Researcher: How does a binder hold a surface where oily side chains lie among charged ones and exposed loop backbone? The target is a DNA glycosylase from Metabacillus, and the design is a 79-residue minibinder.

Target sequence: MSGPELDRIRHGLDLLFIGYNPSLYSAQVMNHYAGKNNRFYRILYEAGITERQFSPFEDMDLLEQGIGFTNIVDRPTKTAAEITPGEYKAGRVQLLNKLQTYQPKLACFVGKGVYLAYSGKKKAAWGLQPNSVAGGVLEFAAPSSSGLVRMKISEIVDIYKEIPLIMK

Starting design: MDLKKLSKPVRKVLKAIAKFLIKELAKGKPTPAESEILRAALFLDAQLTAIEMEEEGGSSSDEEEEKKAASDDDDDANN

Predicted complex (target, then binder):
């Protein structure tokens, strides 16, 4: 069970987070960024995106606050390295359709690789993107939240802090 | 309007101005007009950064670091 059942998406979102694909554990518990070592919810709080540190089991509460979740690939895997080029190609089409349909104010791609796969660009800076591939949706490239990422949490938070500025 | 037509030194000055505005307007609660200026400065900075990357051959080290992080992130990064 995957795909739409994991999606936390609706019309009227202020912010939509877009990851690679579900981990096996997150798919099992049906909650985004649920891994014990994932720094996602701490990063959101420290960046001022949320008023407190939410737990992974509260992603539906975040949806009610206008913060949604999806992925470019729906199939759960042990690692993102298992995602095939064909899955990225199909996922790009499906994701573009979601963004054009739901029109969140800001789409935040969690991992530069997600943004590059979606946009077809060869390179991109962190942060707000100069153009909207979906049209009408602001697009933002953010570092991965995984605890295995070598980037210091303070450096990641500094990038995410731009998000509340865009949303003001 | 066409930032690529400006010289590189002029674009660097514009980027510094954009960053200054972002820093100053982010300090407090902006008025609605100040919020519009802040968003404009954020877009200007993004546009100038994209031109800089295009002219300087891009940042392959950032992309390789992110690619490595993405491989390590799969158990945690996506759901």
């Amino acid at each position: 069970m995957s795909g739409p059942e994991l999606d936390r998406i609706r019309h009227g979102l202020d912010l939509l987070f877009i990851g690679y694909n579900p981990s096996l554990y997150s798919a099992q518990v049906m909650n985004h960024y649920a891994g014990k070592n994932n720094r996602f919810y701490r990063i959101l709080y420290e960046a001022g995106i949320t008023e407190r540190q939410f737990s992974p089991f509260e992603d539906m509460d975040l949806l009610e606050q206008g913060i949604g979740f999806t992925n470019i690939v729906d199939r759960p895997t042990k690692t993102a390295a298992e995602i095939t080029p064909g899955e990225y190609k199909a996922g790009r089409v499906q994701l573009l359709n979601k963004l054009q349909t739901y029109q969140p104010k800001l789409a935040c791609f969690v991992g530069k690789g997600v943004y590059l796969a979606y946009s077809g660009k060869k390179k991109a800076a962190w942060g707000l993107q100069p153009n909207s591939v979906a049209g009408g949706v602001l697009e933002f490239a953010a570092p991965s939240s995984s605890g295995l990422v070598r980037m210091k949490i303070s450096e990641i938070v500094d990038i995410y802090k731009e998000i509340p500025l865009i949303m003001k | 309007m066409d930032l690529k037509k400006l010289s590189k030194p002029v674009r660097k000055v514009l980027k510094a101005i954009a960053k200054f505005l972002i820093k100053e307007l982010a300090k407090g609660k902006p008025t609605p007009a100040e919020s519009e200026i802040l968003r404009a400065a954020l877009f200007l900075d993004a546009q100038l950064t994209a031109i800089e990357m295009e002219e300087e051959g891009g940042s392959s080290s950032d992309e390789e670091e992110e690619k490595k992080a993405a491989s390590d992130d799969d158990d945690d990064a996506n759901n």

Modeller: Every structure and effect here is a prediction, with no binding measurements behind it. Initially, binder L38, L42 and F43 in helix 2 cover target L128, L138, L165 and I166, while the binder's tail ends near target N21.

Researcher: With the starting design as the reference, what do A50Q, E54D and D75I do?

Modeller: In helix 2, A50 rests on target P130 and E54 grazes target K123; in the tail, D75 grazes target T79. The mutant ties in the prediction. Q50 keeps its partner, and binder F43, A46 and Q47 join it there to no evident benefit.

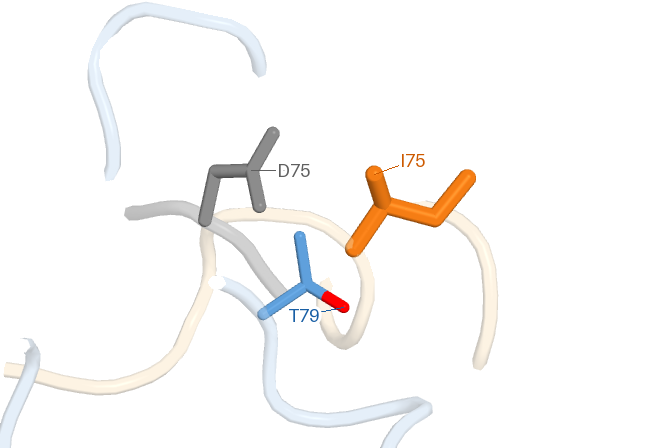
D75I near target T79, with the old binder overlaid on the new pose, the old side chain gray, the new one orange and target residues blue. In every panel, a dashed line is a polar contact in that particular model; the text counts only contacts that most of the models share.

Researcher: And E54A, A69E and D73E?

Modeller: E54 brushes target K123; in the tail, A69 has no stable partner and D73 brushes target V149. Predicted affinity is essentially unchanged. The new residues make marginal contact at most, which probably explains it.

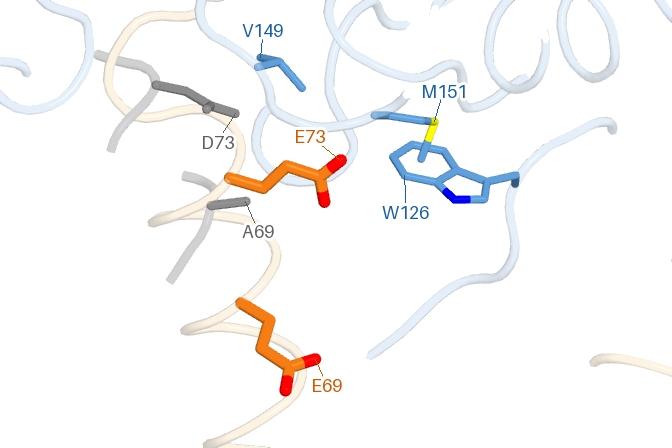
D73E and A69E, overlaid on the new pose, with target W126, V149 and M151.

Researcher: What about G57Y, D72F and N79T?

Modeller: All sit in loops: G57 skims target K123, D72 is unengaged, and N79 hydrogen-bonds through its backbone to target S23 and S26. This is a predicted loss. T79 bonds to target N21, S26, Y33 and N71, but binder N78 loses its bond to target N21. Neither aromatic ring finds real packing, so exposed hydrophobic surface may be the cost.

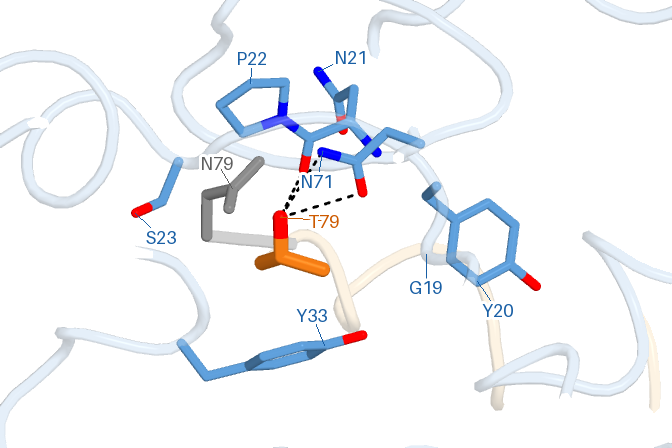
N79T among target G19, N21, S23, Y33 and N71.

Researcher: How do D73N, D75T and D76I fare?

Modeller: These tail aspartates lightly touch target V149, T79 and S146, respectively. The mutant is level by the score. N73 bonds to the backbone of target L148, and I76 pairs backbones with target A80. Contacts from a flexible tail may only repay the cost of ordering it.

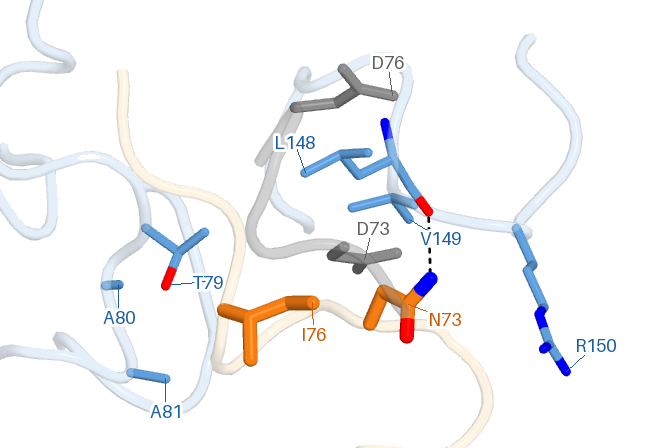
D76I and D73N, overlaid on the new pose, with target A80, A81 and L148.

Researcher: What follows from E65K, D73S and N78S?

Modeller: E65 in helix 3 lacks a partner, D73 grazes target V149, and N78 bonds to target N21 and leans on target P22. Performance in silico holds steady. S78 keeps only glancing contacts, suggesting the asparagine's bond is dispensable.

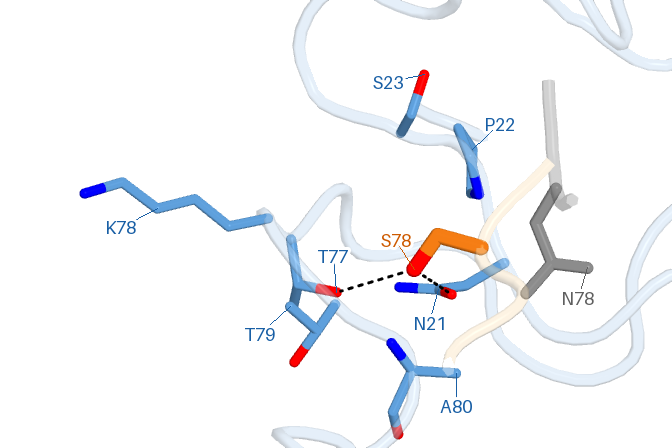
N78S beside target N21, P22 and S23.

Researcher: And I22N, F43V and E66D?

Modeller: I22 in helix 1 skims target L165, F43 covers target L128 and L138, and E66 in helix 3 has no lasting contact. The mutant comes out behind in the prediction. V43 scarcely reaches target L128, and N22 and D66 are unengaged. Lost packing could be responsible, as could asparagine destabilizing helix 1.

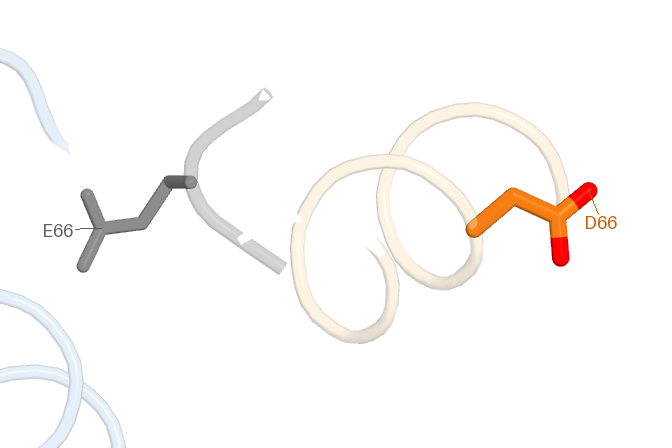
E66D, overlaid on the new pose, with no target residue close enough to draw.

Researcher: What if E66D comes with F43Q and E65Q?

Modeller: Of the old residues, only F43 engages the target, at those same leucines. There is no clear predicted change. The pose shifts, Q43 only brushes the leucines, and D66 bonds to the backbone of target K112. The ring therefore seems replaceable, at least in this combination.

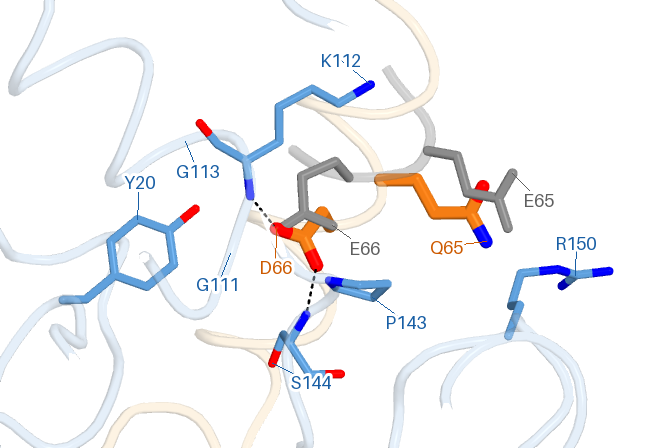
E66D and E65Q with target Y20, K112 and R150.

Researcher: What about A69N, A70E and D75S?

Modeller: These tail alanines have no stable partners, and D75 skims target T79. The prediction is a draw. No new contact forms, so these replacements probably just face solvent.

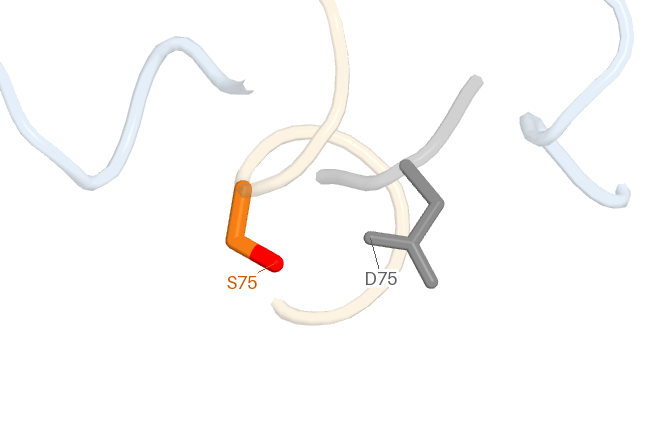
D75S, overlaid on the new pose, with no target residue within drawing range.

Researcher: How do A26G, E54D and G57T compare?

Modeller: A26 in helix 1 rests against target L165, while E54 and G57 graze target K123. The mutant outperforms the reference in silico and takes its place. The backbone of G26 bonds to target K168, which binder S35 and L38 now also engage. D54 forms a salt bridge, and T57 a hydrogen bond, with target K123. Removing a methyl group may allow a closer approach to the target's chain end, though no replacement can be credited alone.

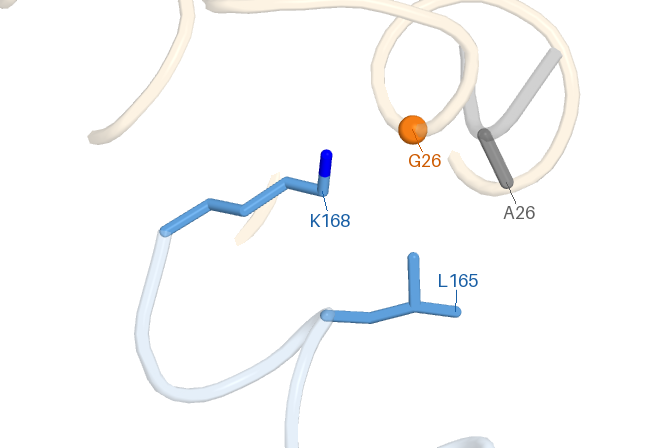
A26G beside target L165 and K168.

Researcher: From that reference, what do G26Y, M53L and K68E do?

Modeller: G26 bonds to target K168, M53 in helix 2 lies along target K123, A124 and A125, and K68 in helix 3 is unpartnered. Predicted affinity decreases sharply. No reliable binding arrangement emerges, so new contacts cannot be read. Tyrosine crowding the space around glycine is one plausible cause.

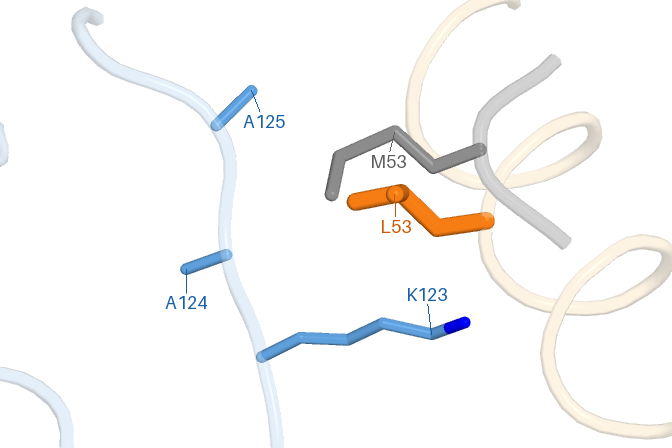
M53L with target K123, A124 and A125.

Researcher: And L42A, F43L and D73N?

Modeller: L42 nestles against target E162, L165 and I166, F43 covers target L128 and L138, and D73 brushes target V149. The mutant is inferior by the score. A42 hardly reaches the target, and L43 retains only target L128. Since D73N and loss of the ring have each been tolerated, the gap left by alanine is the likeliest cause.

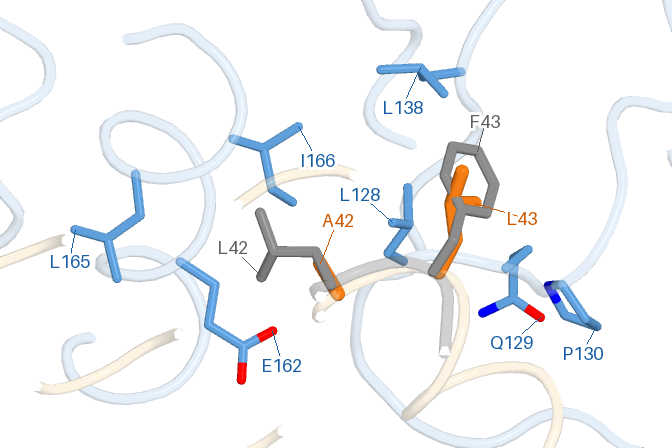
F43L and L42A facing target L128, L138, E162, L165 and I166.

Researcher: What happens with L38R, D73N and D76N?

Modeller: L38 leans on target K168, D73 grazes target V149, and D76 contacts target S146 and L148. The predicted loss is large. N76 keeps its contacts and R38 bonds to the backbone of target L165, but binder G28, P30 and S35 all release target K168. A long cationic side chain beside that lysine probably disrupts the cluster.

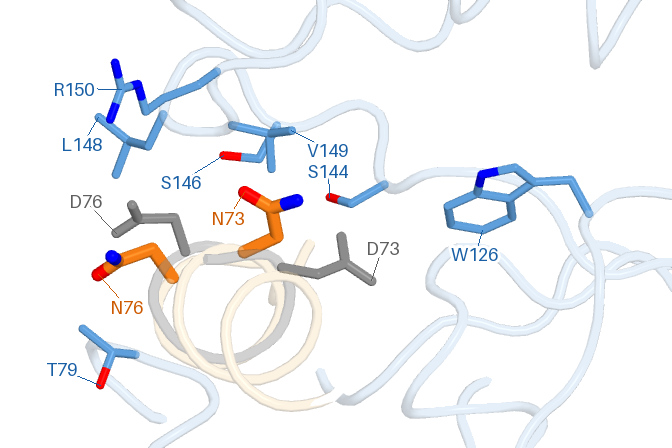
D76N and D73N with target S146, L148, V149 and R150.

Researcher: What about S35A, L42Y and D54I?

Modeller: Along helix 2, S35 bonds to the backbone of target K168, L42 sits against target E162, L165 and I166, and D54 pairs with target K123. The mutant underperforms badly in silico. Its placement is too uncertain to assign contacts. Tyrosine may be too bulky, and the other replacements remove polar bonding groups, but these effects cannot be separated.

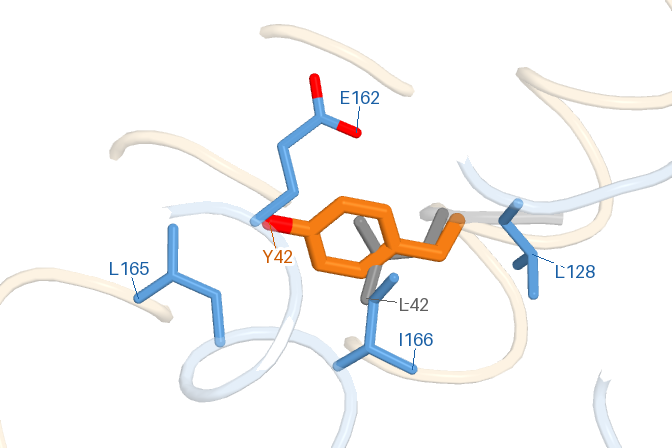
L42Y with target L128, E162, L165 and I166.

Researcher: And R39H, A50Q and M53V?

Modeller: Also in helix 2, R39 bonds to the backbone of target I166, A50 skims target P130, and M53 lies along target K123 to A125. This mutant comes out ahead in the prediction and becomes the reference. In a shifted pose, H39 keeps the bond and V53 the packing. Binder Q50 and E56 now bond to target K123, while binder D54 and T57 let go. Helix 2 may seat better overall; A50Q also appeared in a tied mutant, so it may depend on its neighbours.

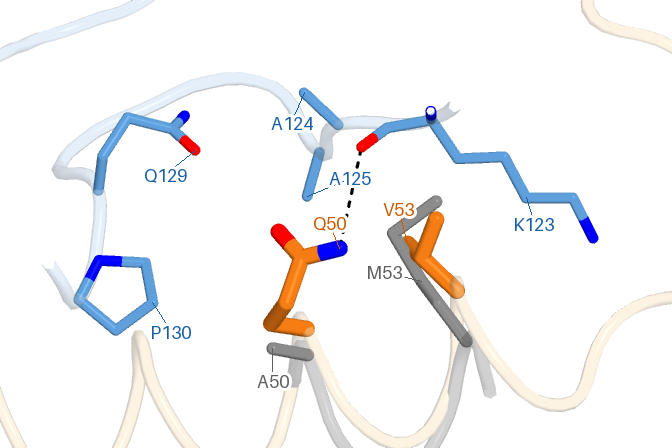
M53V and A50Q beside target K123, A124, A125 and P130.

Researcher: On that background, what do S60Q, D75Q and N79V do?

Modeller: Loop residue S60 grazes target K112, D75 rests on target L148, and N79 bonds to target N21, S26, H32, Y33 and N71. Predicted affinity stays about the same. V79 loses the side-chain bonds but keeps the backbone ones, which may be enough here.

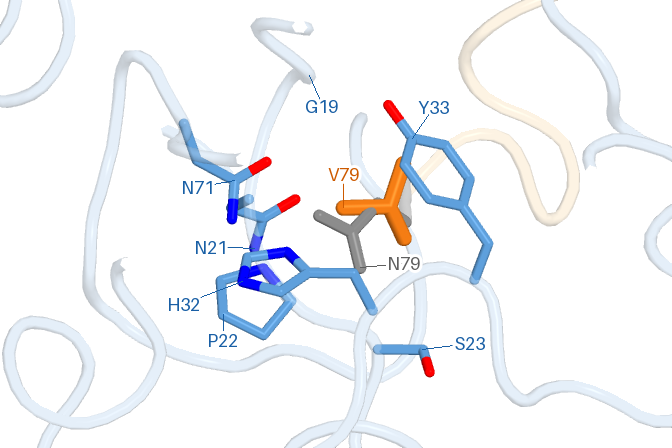
N79V among target N21, H32, Y33 and N71.

Researcher: How about V53L, E66Y and N79G?

Modeller: V53 lines target K123 to A125, E66 now bonds to target Y20, K112 and G113, and N79 holds the network just described. The score puts the mutant on a par with the reference. L53 keeps the packing and adds a backbone bond, Y66 merely rests on target G113, and G79 retains some backbone bonding. Tolerance of leucine here strengthens the suspicion against the earlier G26Y.

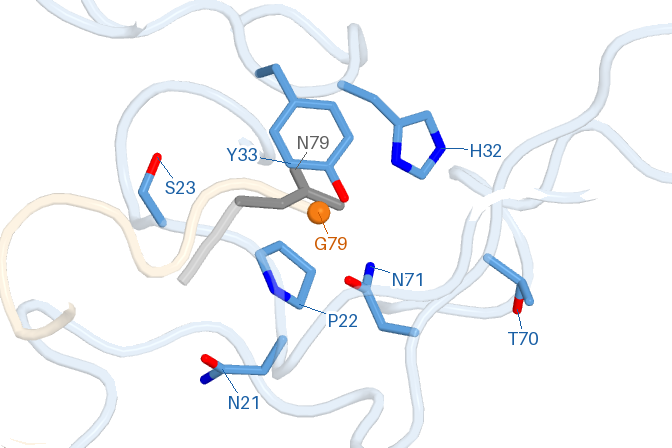
N79G with target N21, H32 and Y33.

Researcher: And D45K, T49K and N78K?

Modeller: In helix 2, D45 sits near the like-charged target E162 and T49 brushes target A125; in the tail, N78 bonds to target N21 and T77. The result is a predicted gain, and all these replacements are kept. K45 forms a salt bridge with target E162, K49 lies on target A125 and bonds to the backbone of target W126, and K78 moves to target L148. Turning repulsion into attraction is a likely contributor, though it is not isolated.

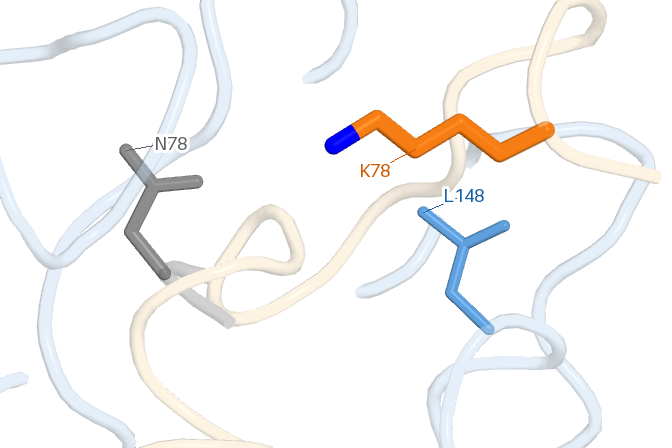
N78K, overlaid on the new pose, beside target L148.

Researcher: Which design is best overall?

Modeller: That mutant, which carries A26G, R39H, D45K, T49K, A50Q, M53V, E54D, G57T and N78K. It is far superior to the start by the score, and its interface is modelled with confidence.

Final design: MDLKKLSKPVRKVLKAIAKFLIKELGKGKPTPAESEILHAALFLKAQLKQIEVDEETGSSSDEEEEKKAASDDDDDAKN

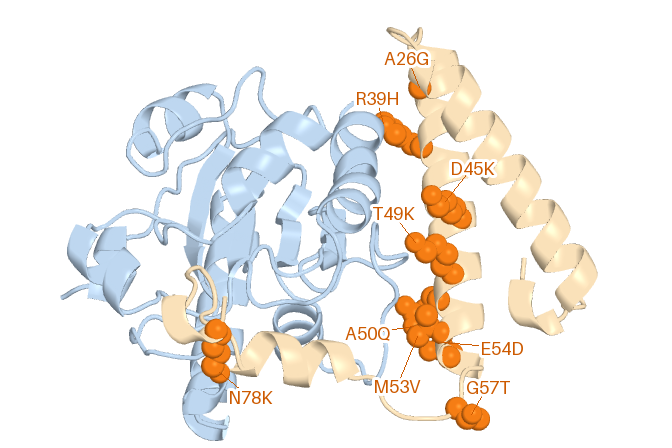
The final complex, with the target pale blue, the binder pale orange and side chains that differ from the start as orange spheres.

Researcher: What does this target want from a binder?

Modeller: The predictions favor a close grip on target K168 by binder G26, G28, P30, S35 and L38, combining small hydrogen-bonding residues with nonpolar packing. They favor a medium-sized hydrophobe, leucine, at binder position 42 against target L165 and I166; the neighbouring F43 appears more negotiable. Along helix 2 they favor a positive charge at 45 opposite target E162, hydrogen-bonding side chains at 39, 49 and 50 for exposed target backbone, and valine or leucine at 53. In helix 3, acidic D62 and E65 pair with target K112 and R150, though their individual worth is unknown.

Since replacements come in groups, the cautions are inferences: avoid bulk at binder position 26, arginine at 38, and either a tiny or an aromatic residue at 42. Most changes to the tail count for little in the predictions, even when they add contacts.